# Replacements in an antibody Fv against a Deinococcus response regulator

The target was a Deinococcus response regulator with a CheY-like receiver domain and a winged-helix DNA-binding domain, possibly represented here by one domain.

Target sequence: MPPLGRVLVVDDEPQLLELLCLTLQINGYAVDAAPDGPRALALARTHTFDVAILDVVMSPWSGFDTAERLRELPQSPRILFLTGLHDQASTERGLELGEAYLTKPFRPAELLARLRAITAPSPDRSGRA

Starting Fv, numbered sequentially along each chain: VH: QVQLQQSGPELVRPGASVKMSCKASGYTSIFVVDHWVKQRPGQALEWIGMIFDVLDLITLNQKFRGKATLNVDKSSNTAYMQLSSLTSEDSAVYYCARQTYRFDYWGQGTTLTVSS VL: DIQMTQSPASLSASVGETVTITCRASENILRPLTWYQQKQGKSPQLLVYNTDNLAEGVPSRFSGSGSGTQFSLKINSLQPEDFGGYFCQHPFGGSQTFGGGTKLEVK

Folding the sequences together gives this model.
Amino acid sequence: MPPLGRVLVVDDEPQLLELLCLTLQINGYAVDAAPDGPRALALARTHTFDVAILDVVMSPWSGFDTAERLRELPQSPRILFLTGLHDQASTERGLELGEAYLTKPFRPAELLARLRAITAPSPDRSGRA
Amino acid sequence: QVQLQQSGPELVRPGASVKMSCKASGYTSIFVVDHWVKQRPGQALEWIGMIFDVLDLITLNQKFRGKATLNVDKSSNTAYMQLSSLTSEDSAVYYCARQTYRFDYWGQGTTLTVSS
Amino acid sequence: DIQMTQSPASLSASVGETVTITCRASENILRPLTWYQQKQGKSPQLLVYNTDNLAEGVPSRFSGSGSGTQFSLKINSLQPEDFGGYFCQHPFGGSQTFGGGTKLEVK
């Protein structure tokens, strides 16, 4: 098994947040959740996260705003967007800020596969964000 | 708050089967994982398996494959475990546990005695 | 299967002391490790999840730490209600599982 990481999940839909967190927990991840960007940033200042899974459509900060702030941290997480926004401009923006962009609805297996790819040890895969 | 009420003690003969229940009451998230755990007297807890019904996912500890069968009845909010081909090694207290994101809830345990 | 080796198996301490219980995983499980308290004849009660997050209602004198294969539960300033059994667990159960337990007894 590849090393499992600590994951921050940020989404303003409470039921989706609960499903994501529980799914990740049973797959061996340490998981913390936030309903918005400001609380996500507060958590990321007290814990080091390997990955942040961000919805894009949120307030007061969008997932893109949140990603920009998370990237300023000394040990910033890699970013995976999980969102209902399908358009090309949003996808391109997401991939400028993060490692992956997944659209809702999604399959749990797809999310887990992307997380494993992001967290896998590889000297040449990272692009060094 | 959430309470898990397990079925009563069972006294059975070797070779038989038993089905235990675990009924949840109170508030419960629609996203839960129901676990079953074995504890023989004076021994550590031993994980049997889990069911995450929303995802149609059942996972068993390899030791319990062919021994335990897990099921959930959503309409009655009741988890079930059946143990088959019982031997004296199956005599134990069996707990159900319900995992949500923030909390684990445990039943009171069901004592199974397998005696000739 | 992942084995969880818990130590010590038994520990005597006085009220007001600080104690540490450890769990070693046979493989790198990274985080999430769970700690439970179990009083004799009772079901386990959650203390710590995600290695270092206190469960709701758990006093701040409890703390969890660790990573990789080495994890600890620390109890500062022991209270009379803290004596009993303690177990660690890998919460995803695929390869298991619970440590062998630590019995914390009053000296």

Nothing was tested at the bench; all structures and effects on binding are a model's predictions.

## Heavy-chain p.Leu57His + light-chain p.Asn53Ser

This mutant ranked level with the starting design, which remained the running best. In heavy-chain CDR-H2, histidine only grazed target Ile26, as leucine had. In light-chain CDR-L2, serine turned a marginal contact with target Arg6 into a hydrogen bond, without evident benefit.

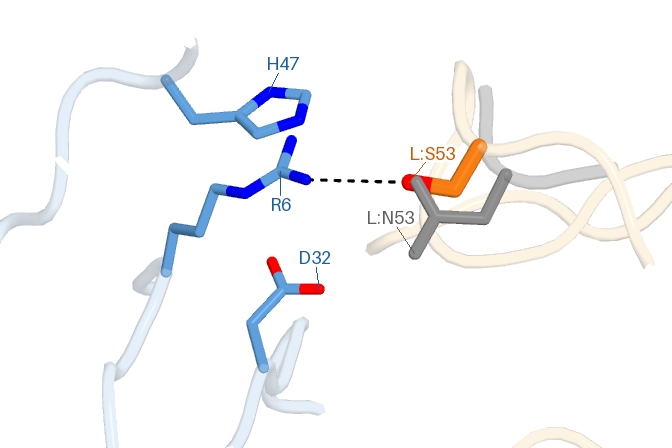
Light-chain p.Asn53Ser beside target Arg6, Asp32 and His47, with the old side chain gray, the new one orange and target residues blue. Throughout, dashed lines are the polar contacts of just the one model drawn; a bond that most other predictions lack is treated as absent in the text.

## Heavy-chain p.Tyr101Glu + light-chain p.Asn50Leu

The predicted effect was strongly negative, and the Fv could not be placed reliably. Heavy-chain Tyr101 in CDR-H3 had lain against target Cys21, Gln25, Val31 and Ala33, hydrogen-bonding to the backbone of the last two. Light-chain Asn50 had also bonded to the backbone of target Val31. Glutamate lacks the ring and leucine the polar amide, so either loss could have been responsible.

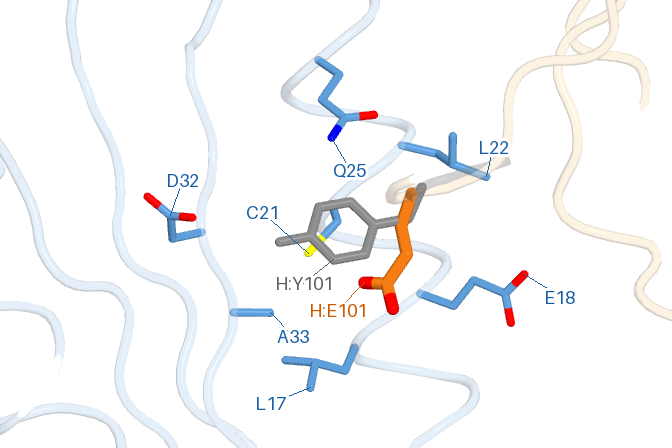
Heavy-chain p.Tyr101Glu with target Cys21, Gln25 and Ala33.

## Heavy-chain p.Leu57Phe + light-chain p.Arg31Lys

Predicted binding was essentially unchanged. The larger heavy-chain Phe57 made firmer contact with target Ile26, while light-chain position 31 in CDR-L1 stayed peripheral, brushing target Ala30 with either side chain. The starting design was kept.

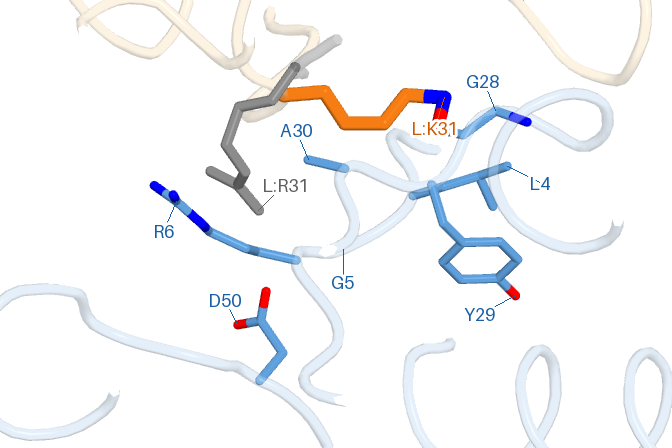
Light-chain p.Arg31Lys near target Arg6, Tyr29 and Ala30.

## Heavy-chain p.Ile30Thr + heavy-chain p.Leu55Arg

The pair ranked far worse and gave no trustworthy complex. Heavy-chain Ile30 in CDR-H1 had only skimmed target Gln15, whereas heavy-chain Leu55 in CDR-H2 had rested on target Pro108. A long, charged arginine may have suited that nonpolar spot poorly, although the threonine could also have contributed.

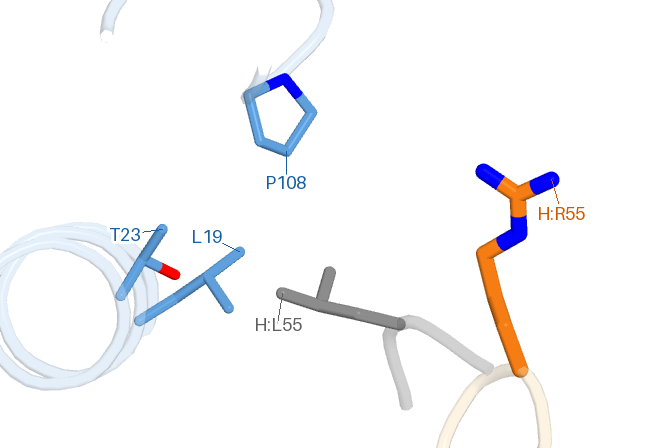
Heavy-chain p.Leu55Arg, overlaid on the earlier pose, with target Leu19, Thr23 and Pro108.

## Heavy-chain p.Phe103Ser + light-chain p.Pro91Asn

These replacements were predicted to strengthen binding, and both entered the running best. Heavy-chain position 103 made no persistent target contact before or after. In light-chain CDR-L3, Asn91 reached what proline had not, hydrogen-bonding to the backbone of target Gln25 and Ile26 and touching Gly28. An amide can donate bonds to carbonyls exposed at a helix end, a plausible explanation, though neither replacement was tried alone.

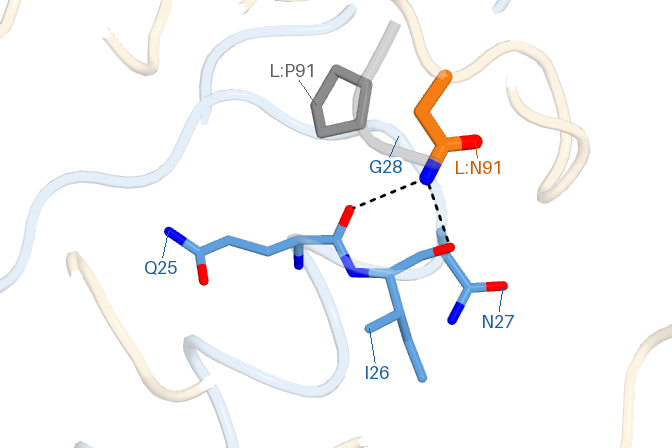
Light-chain p.Pro91Asn with target Gln25, Ile26 and Gly28, the old binder overlaid on the new pose.

## Heavy-chain p.Phe31Val

The predicted effect was neutral, leaving the running best in place. Heavy-chain Phe31 in CDR-H1 had covered target Gln15, Glu18 and Leu19; valine gave up Gln15 but met Leu22. Contacts elsewhere came and went. An aromatic ring seemed dispensable on this stretch of helix.

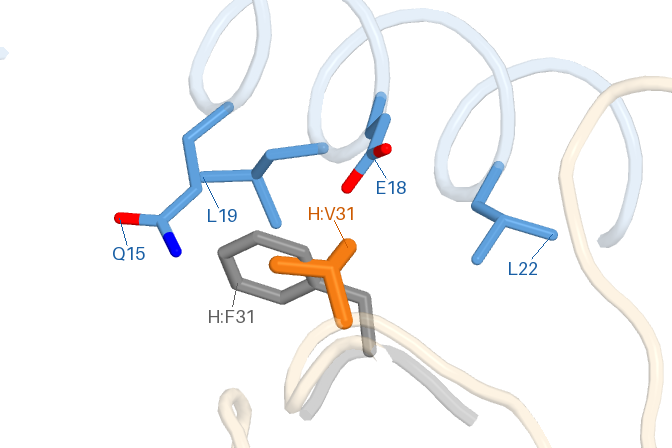
Heavy-chain p.Phe31Val with target Gln15, Glu18, Leu19 and Leu22.

## Heavy-chain p.Val33Tyr + light-chain p.Leu30Phe

This mutant was predicted to weaken binding greatly, and its placement was uncertain. Heavy-chain Val33 in CDR-H1 had fitted against target Leu22 and Ile26, and light-chain Leu30 in CDR-L1 against target Leu4. Both replacements added bulk, so crowding at either site was a possible cause.

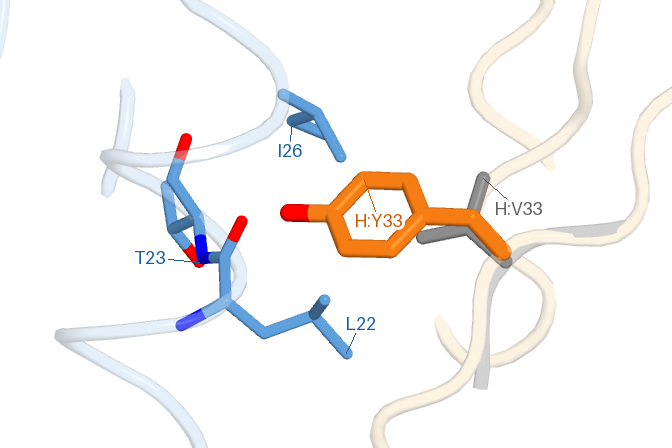
Heavy-chain p.Val33Tyr, overlaid on the earlier pose, with target Leu22, Thr23 and Ile26.

## Heavy-chain p.Leu55Asp + light-chain p.Phe92Tyr

The combination ranked worse. Heavy-chain Asp55 lost the contact leucine had made with target Pro108, while light-chain position 92 in CDR-L3 had no steady contact with either ring. As with arginine earlier, a charge at heavy-chain position 55 was the suspect, but it was never isolated.

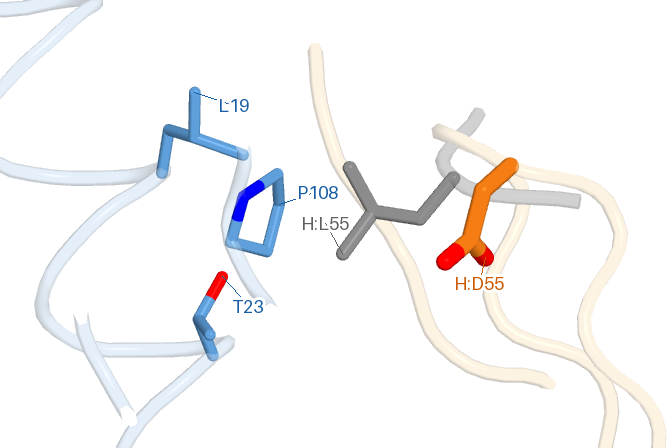
Heavy-chain p.Leu55Asp with target Leu19, Thr23 and Pro108.

## Light-chain p.Gly94Ser

Adding this small side chain had a negative predicted effect. Light-chain Gly94 in CDR-L3 had lightly touched target Ile26; serine did not, and nearby light-chain Asn91 lost its bond to target Ile26 and its contact with Gly28. Glycine may have allowed a loop shape that positioned the asparagine.

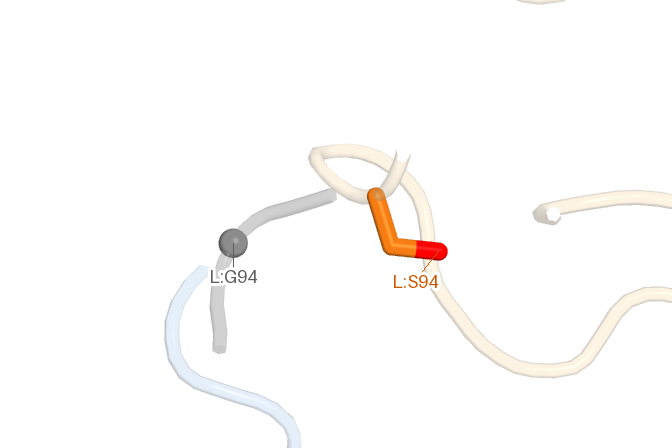
Light-chain p.Gly94Ser, the old binder overlaid on the new pose, with no target residue near enough to draw.

## Light-chain p.Leu30Gln

The mutant ranked better and became the running best. Where leucine had leaned on target Leu4, light-chain Gln30 lay along target Pro2 and Pro3 and formed a backbone-to-backbone hydrogen bond with Gly5. Since that bond did not involve the side chain, glutamine probably helped by letting CDR-L1 settle differently against the target's N-terminal loop.

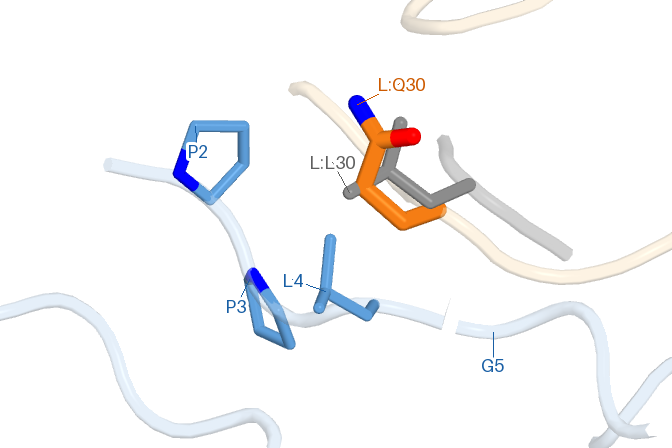
Light-chain p.Leu30Gln with target Pro2, Pro3, Leu4 and Gly5.

## Heavy-chain p.Ile30Thr + light-chain p.Pro32Tyr

A large negative effect was predicted. Light-chain Pro32 in CDR-L1 had nestled against target Gly28, Tyr29 and Ala30. Tyrosine kept Ala30, reached Gln25 and bonded to the Val31 backbone, but the Fv shifted and heavy-chain Tyr101 lost its bonds to target Gln25 and Ala33. The bulky ring may have forced that move. Heavy-chain Thr30 made no lasting contact, yet it had now appeared in two much poorer mutants and could not be cleared.

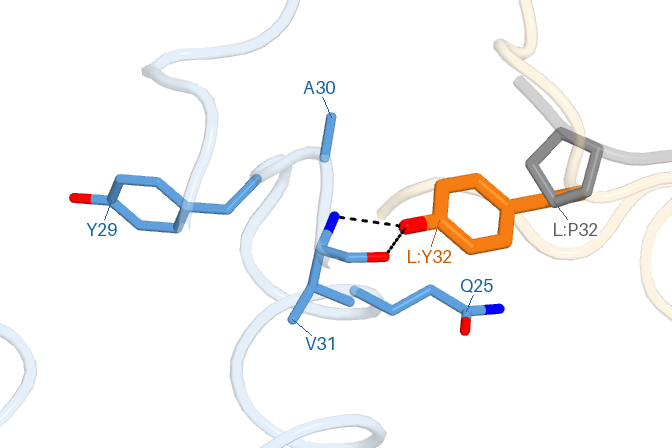
Light-chain p.Pro32Tyr with target Gln25, Tyr29, Ala30 and Val31, the old binder overlaid on the new pose.

## Heavy-chain p.Phe31Tyr + light-chain p.Gln30Asp

Together these were predicted to weaken binding. Heavy-chain Tyr31 kept target Gln15 and Leu19 but lost Glu18. Light-chain Asp30 gave up the target prolines and the Gly5 bond, only skirting Leu4 and Gly5. The shorter, charged side chain may have undone glutamine's gain, although the tyrosine's share was unknown.

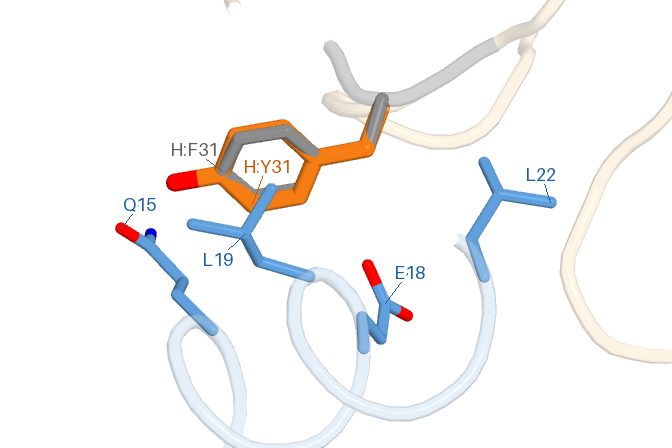
Heavy-chain p.Phe31Tyr with target Gln15, Glu18, Leu19 and Leu22.

## Light-chain p.Arg31Lys + light-chain p.Pro32Tyr

This pairing ranked worse. In the running best, light-chain Arg31 bonded to the backbone of target Leu4 and lay against Tyr29. Lysine instead bonded to the backbone of target Val31 and formed a salt bridge with Asp32, while light-chain Tyr32 repeated its earlier contacts. The Fv shifted again, and the heavy chain lost contacts with target Glu18 and Ile26. The new bonds apparently did not repay what was displaced.

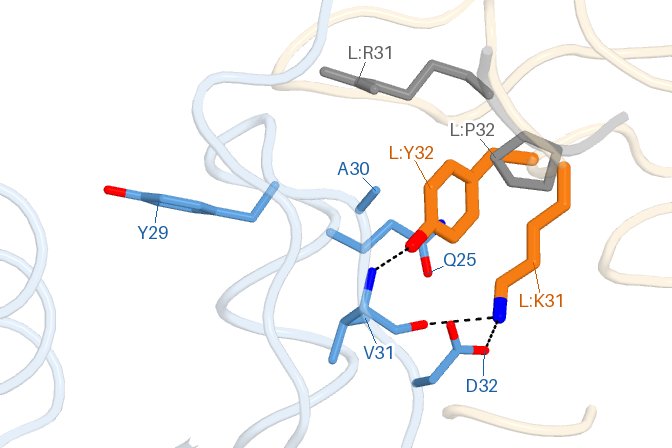
Light-chain p.Arg31Lys + p.Pro32Tyr with target Gln25, Tyr29, Ala30, Val31 and Asp32, the old binder overlaid on the new pose.

## Light-chain p.Arg31Lys

Alone, this replacement was predicted to weaken binding sharply. Lysine lost arginine's hold on target Leu4 and Tyr29, and light-chain Asn91 lost its bond to target Gln25. Charge was conserved, so arginine's broad, hydrogen-bonding guanidinium group probably mattered. That fitted the earlier neutral mutant carrying this lysine, made when the arginine was hardly engaged.

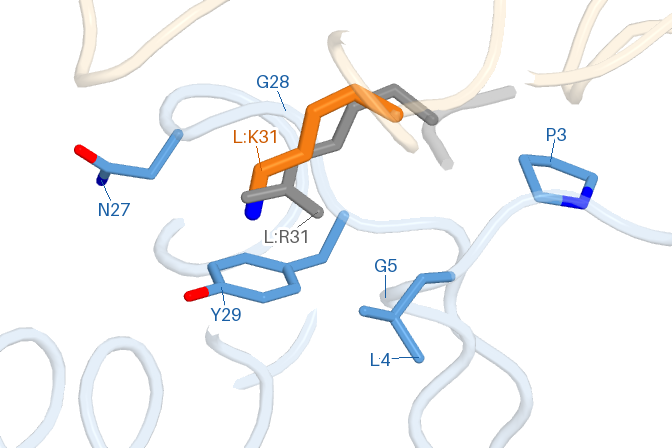
Light-chain p.Arg31Lys with target Leu4, Gly28 and Tyr29.

## Heavy-chain p.Phe31Met

Methionine left the ranking about where it was and was not adopted. It covered target Gln15, Glu18 and Leu19 as phenylalanine had. Like valine, it suggested that this site accepted nonpolar side chains of different shapes.

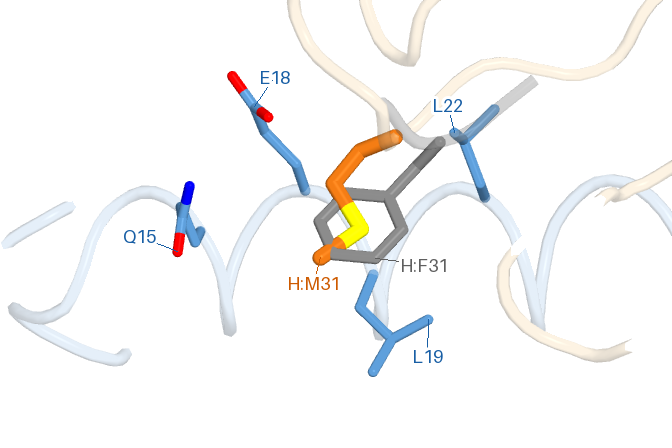
Heavy-chain p.Phe31Met with target Gln15, Glu18, Leu19 and Leu22.

## Heavy-chain p.Phe52Gln + light-chain p.Arg31Phe

The predicted effect was negative. Heavy-chain Phe52 in CDR-H2 had spanned target Leu19, Leu22, Thr23 and Ile26, whereas glutamine reached only Ile26. Light-chain Phe31 touched target Leu4 but could not reproduce arginine's hydrogen bond. Lost nonpolar cover and the lost bond were both credible causes.

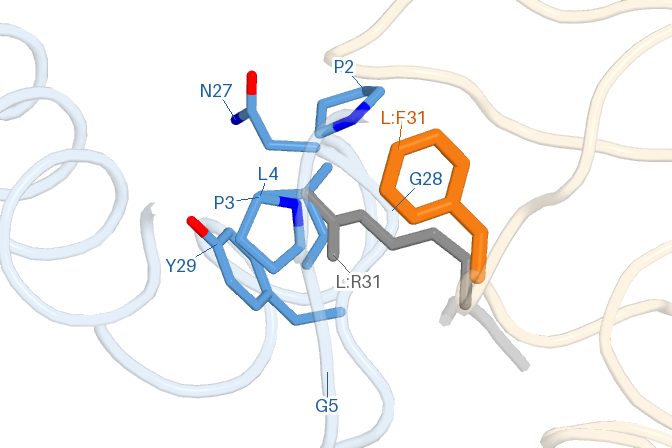
Light-chain p.Arg31Phe with target Leu4, Gly28 and Tyr29.

## Heavy-chain p.Phe52Arg + heavy-chain p.Leu57Met

This mutant ranked far worse, with no dependable binding arrangement. Heavy-chain position 57, at the edge of target Ile26, had accepted other side chains in neutral mutants. The likelier cause was therefore heavy-chain Arg52, which substituted a charge for the ring covering the hydrophobic helix face.

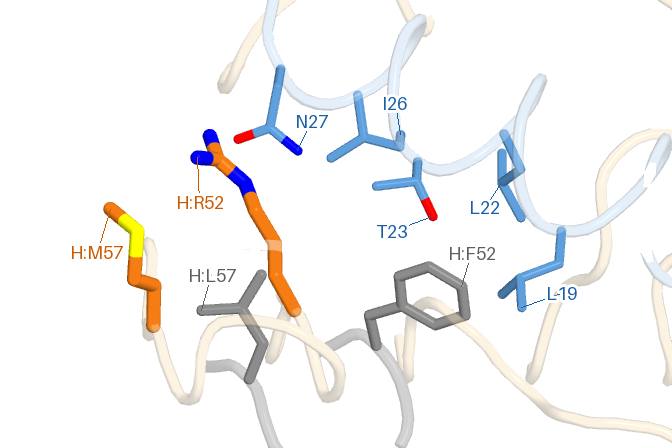
Heavy-chain p.Phe52Arg + p.Leu57Met with target Leu19, Leu22, Thr23 and Ile26.

## The resulting design and the target's preferences

The overall best carried heavy-chain p.Phe103Ser and light-chain p.Pro91Asn + p.Leu30Gln. It ranked better than the start, with a moderately confident predicted interface.

Final Fv: VH: QVQLQQSGPELVRPGASVKMSCKASGYTSIFVVDHWVKQRPGQALEWIGMIFDVLDLITLNQKFRGKATLNVDKSSNTAYMQLSSLTSEDSAVYYCARQTYRSDYWGQGTTLTVSS VL: DIQMTQSPASLSASVGETVTITCRASENIQRPLTWYQQKQGKSPQLLVYNTDNLAEGVPSRFSGSGSGTQFSLKINSLQPEDFGGYFCQHNFGGSQTFGGGTKLEVK

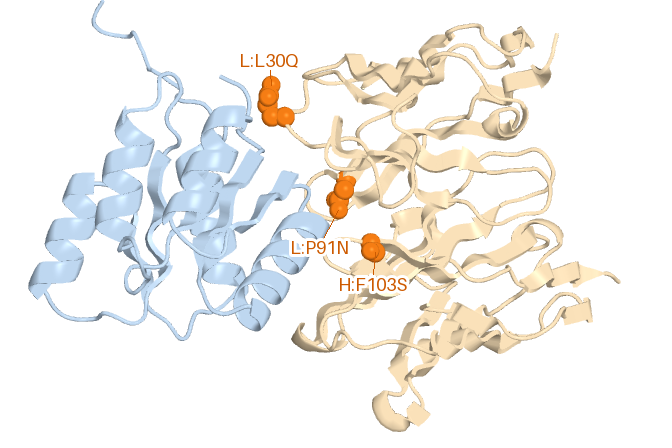
The final complex, with the target pale blue, the binder pale orange and side chains differing from the start as orange spheres.

The predictions favored nonpolar heavy-chain cover for the target helix bearing Leu19, Leu22 and Ile26: aromatic Phe52, compact Val33 and Met50, with Leu55 against target Pro108. Heavy-chain position 31 accepted phenylalanine, valine or methionine. Heavy-chain Tyr101 supplied both a ring and hydrogen bonds around target Gln25 and Ala33.

On the light chain, they favored hydrogen bonds to exposed target backbone: Gln30 to target Gly5, Arg31 to Leu4, Asn50 to Val31, and Asn91 to Gln25 and Ile26. Light-chain Pro32 and Gly94 seemed to preserve that fit, and light-chain Asp52 paired with target Arg6 but was never varied.

The clearest things to avoid, by prediction, were lysine at light-chain position 31 once arginine was engaged and serine at light-chain position 94. Paired replacements also argued, less directly, against polar or charged residues at heavy-chain positions 30, 52 and 55, and against bulky rings at heavy-chain position 33 or light-chain position 32.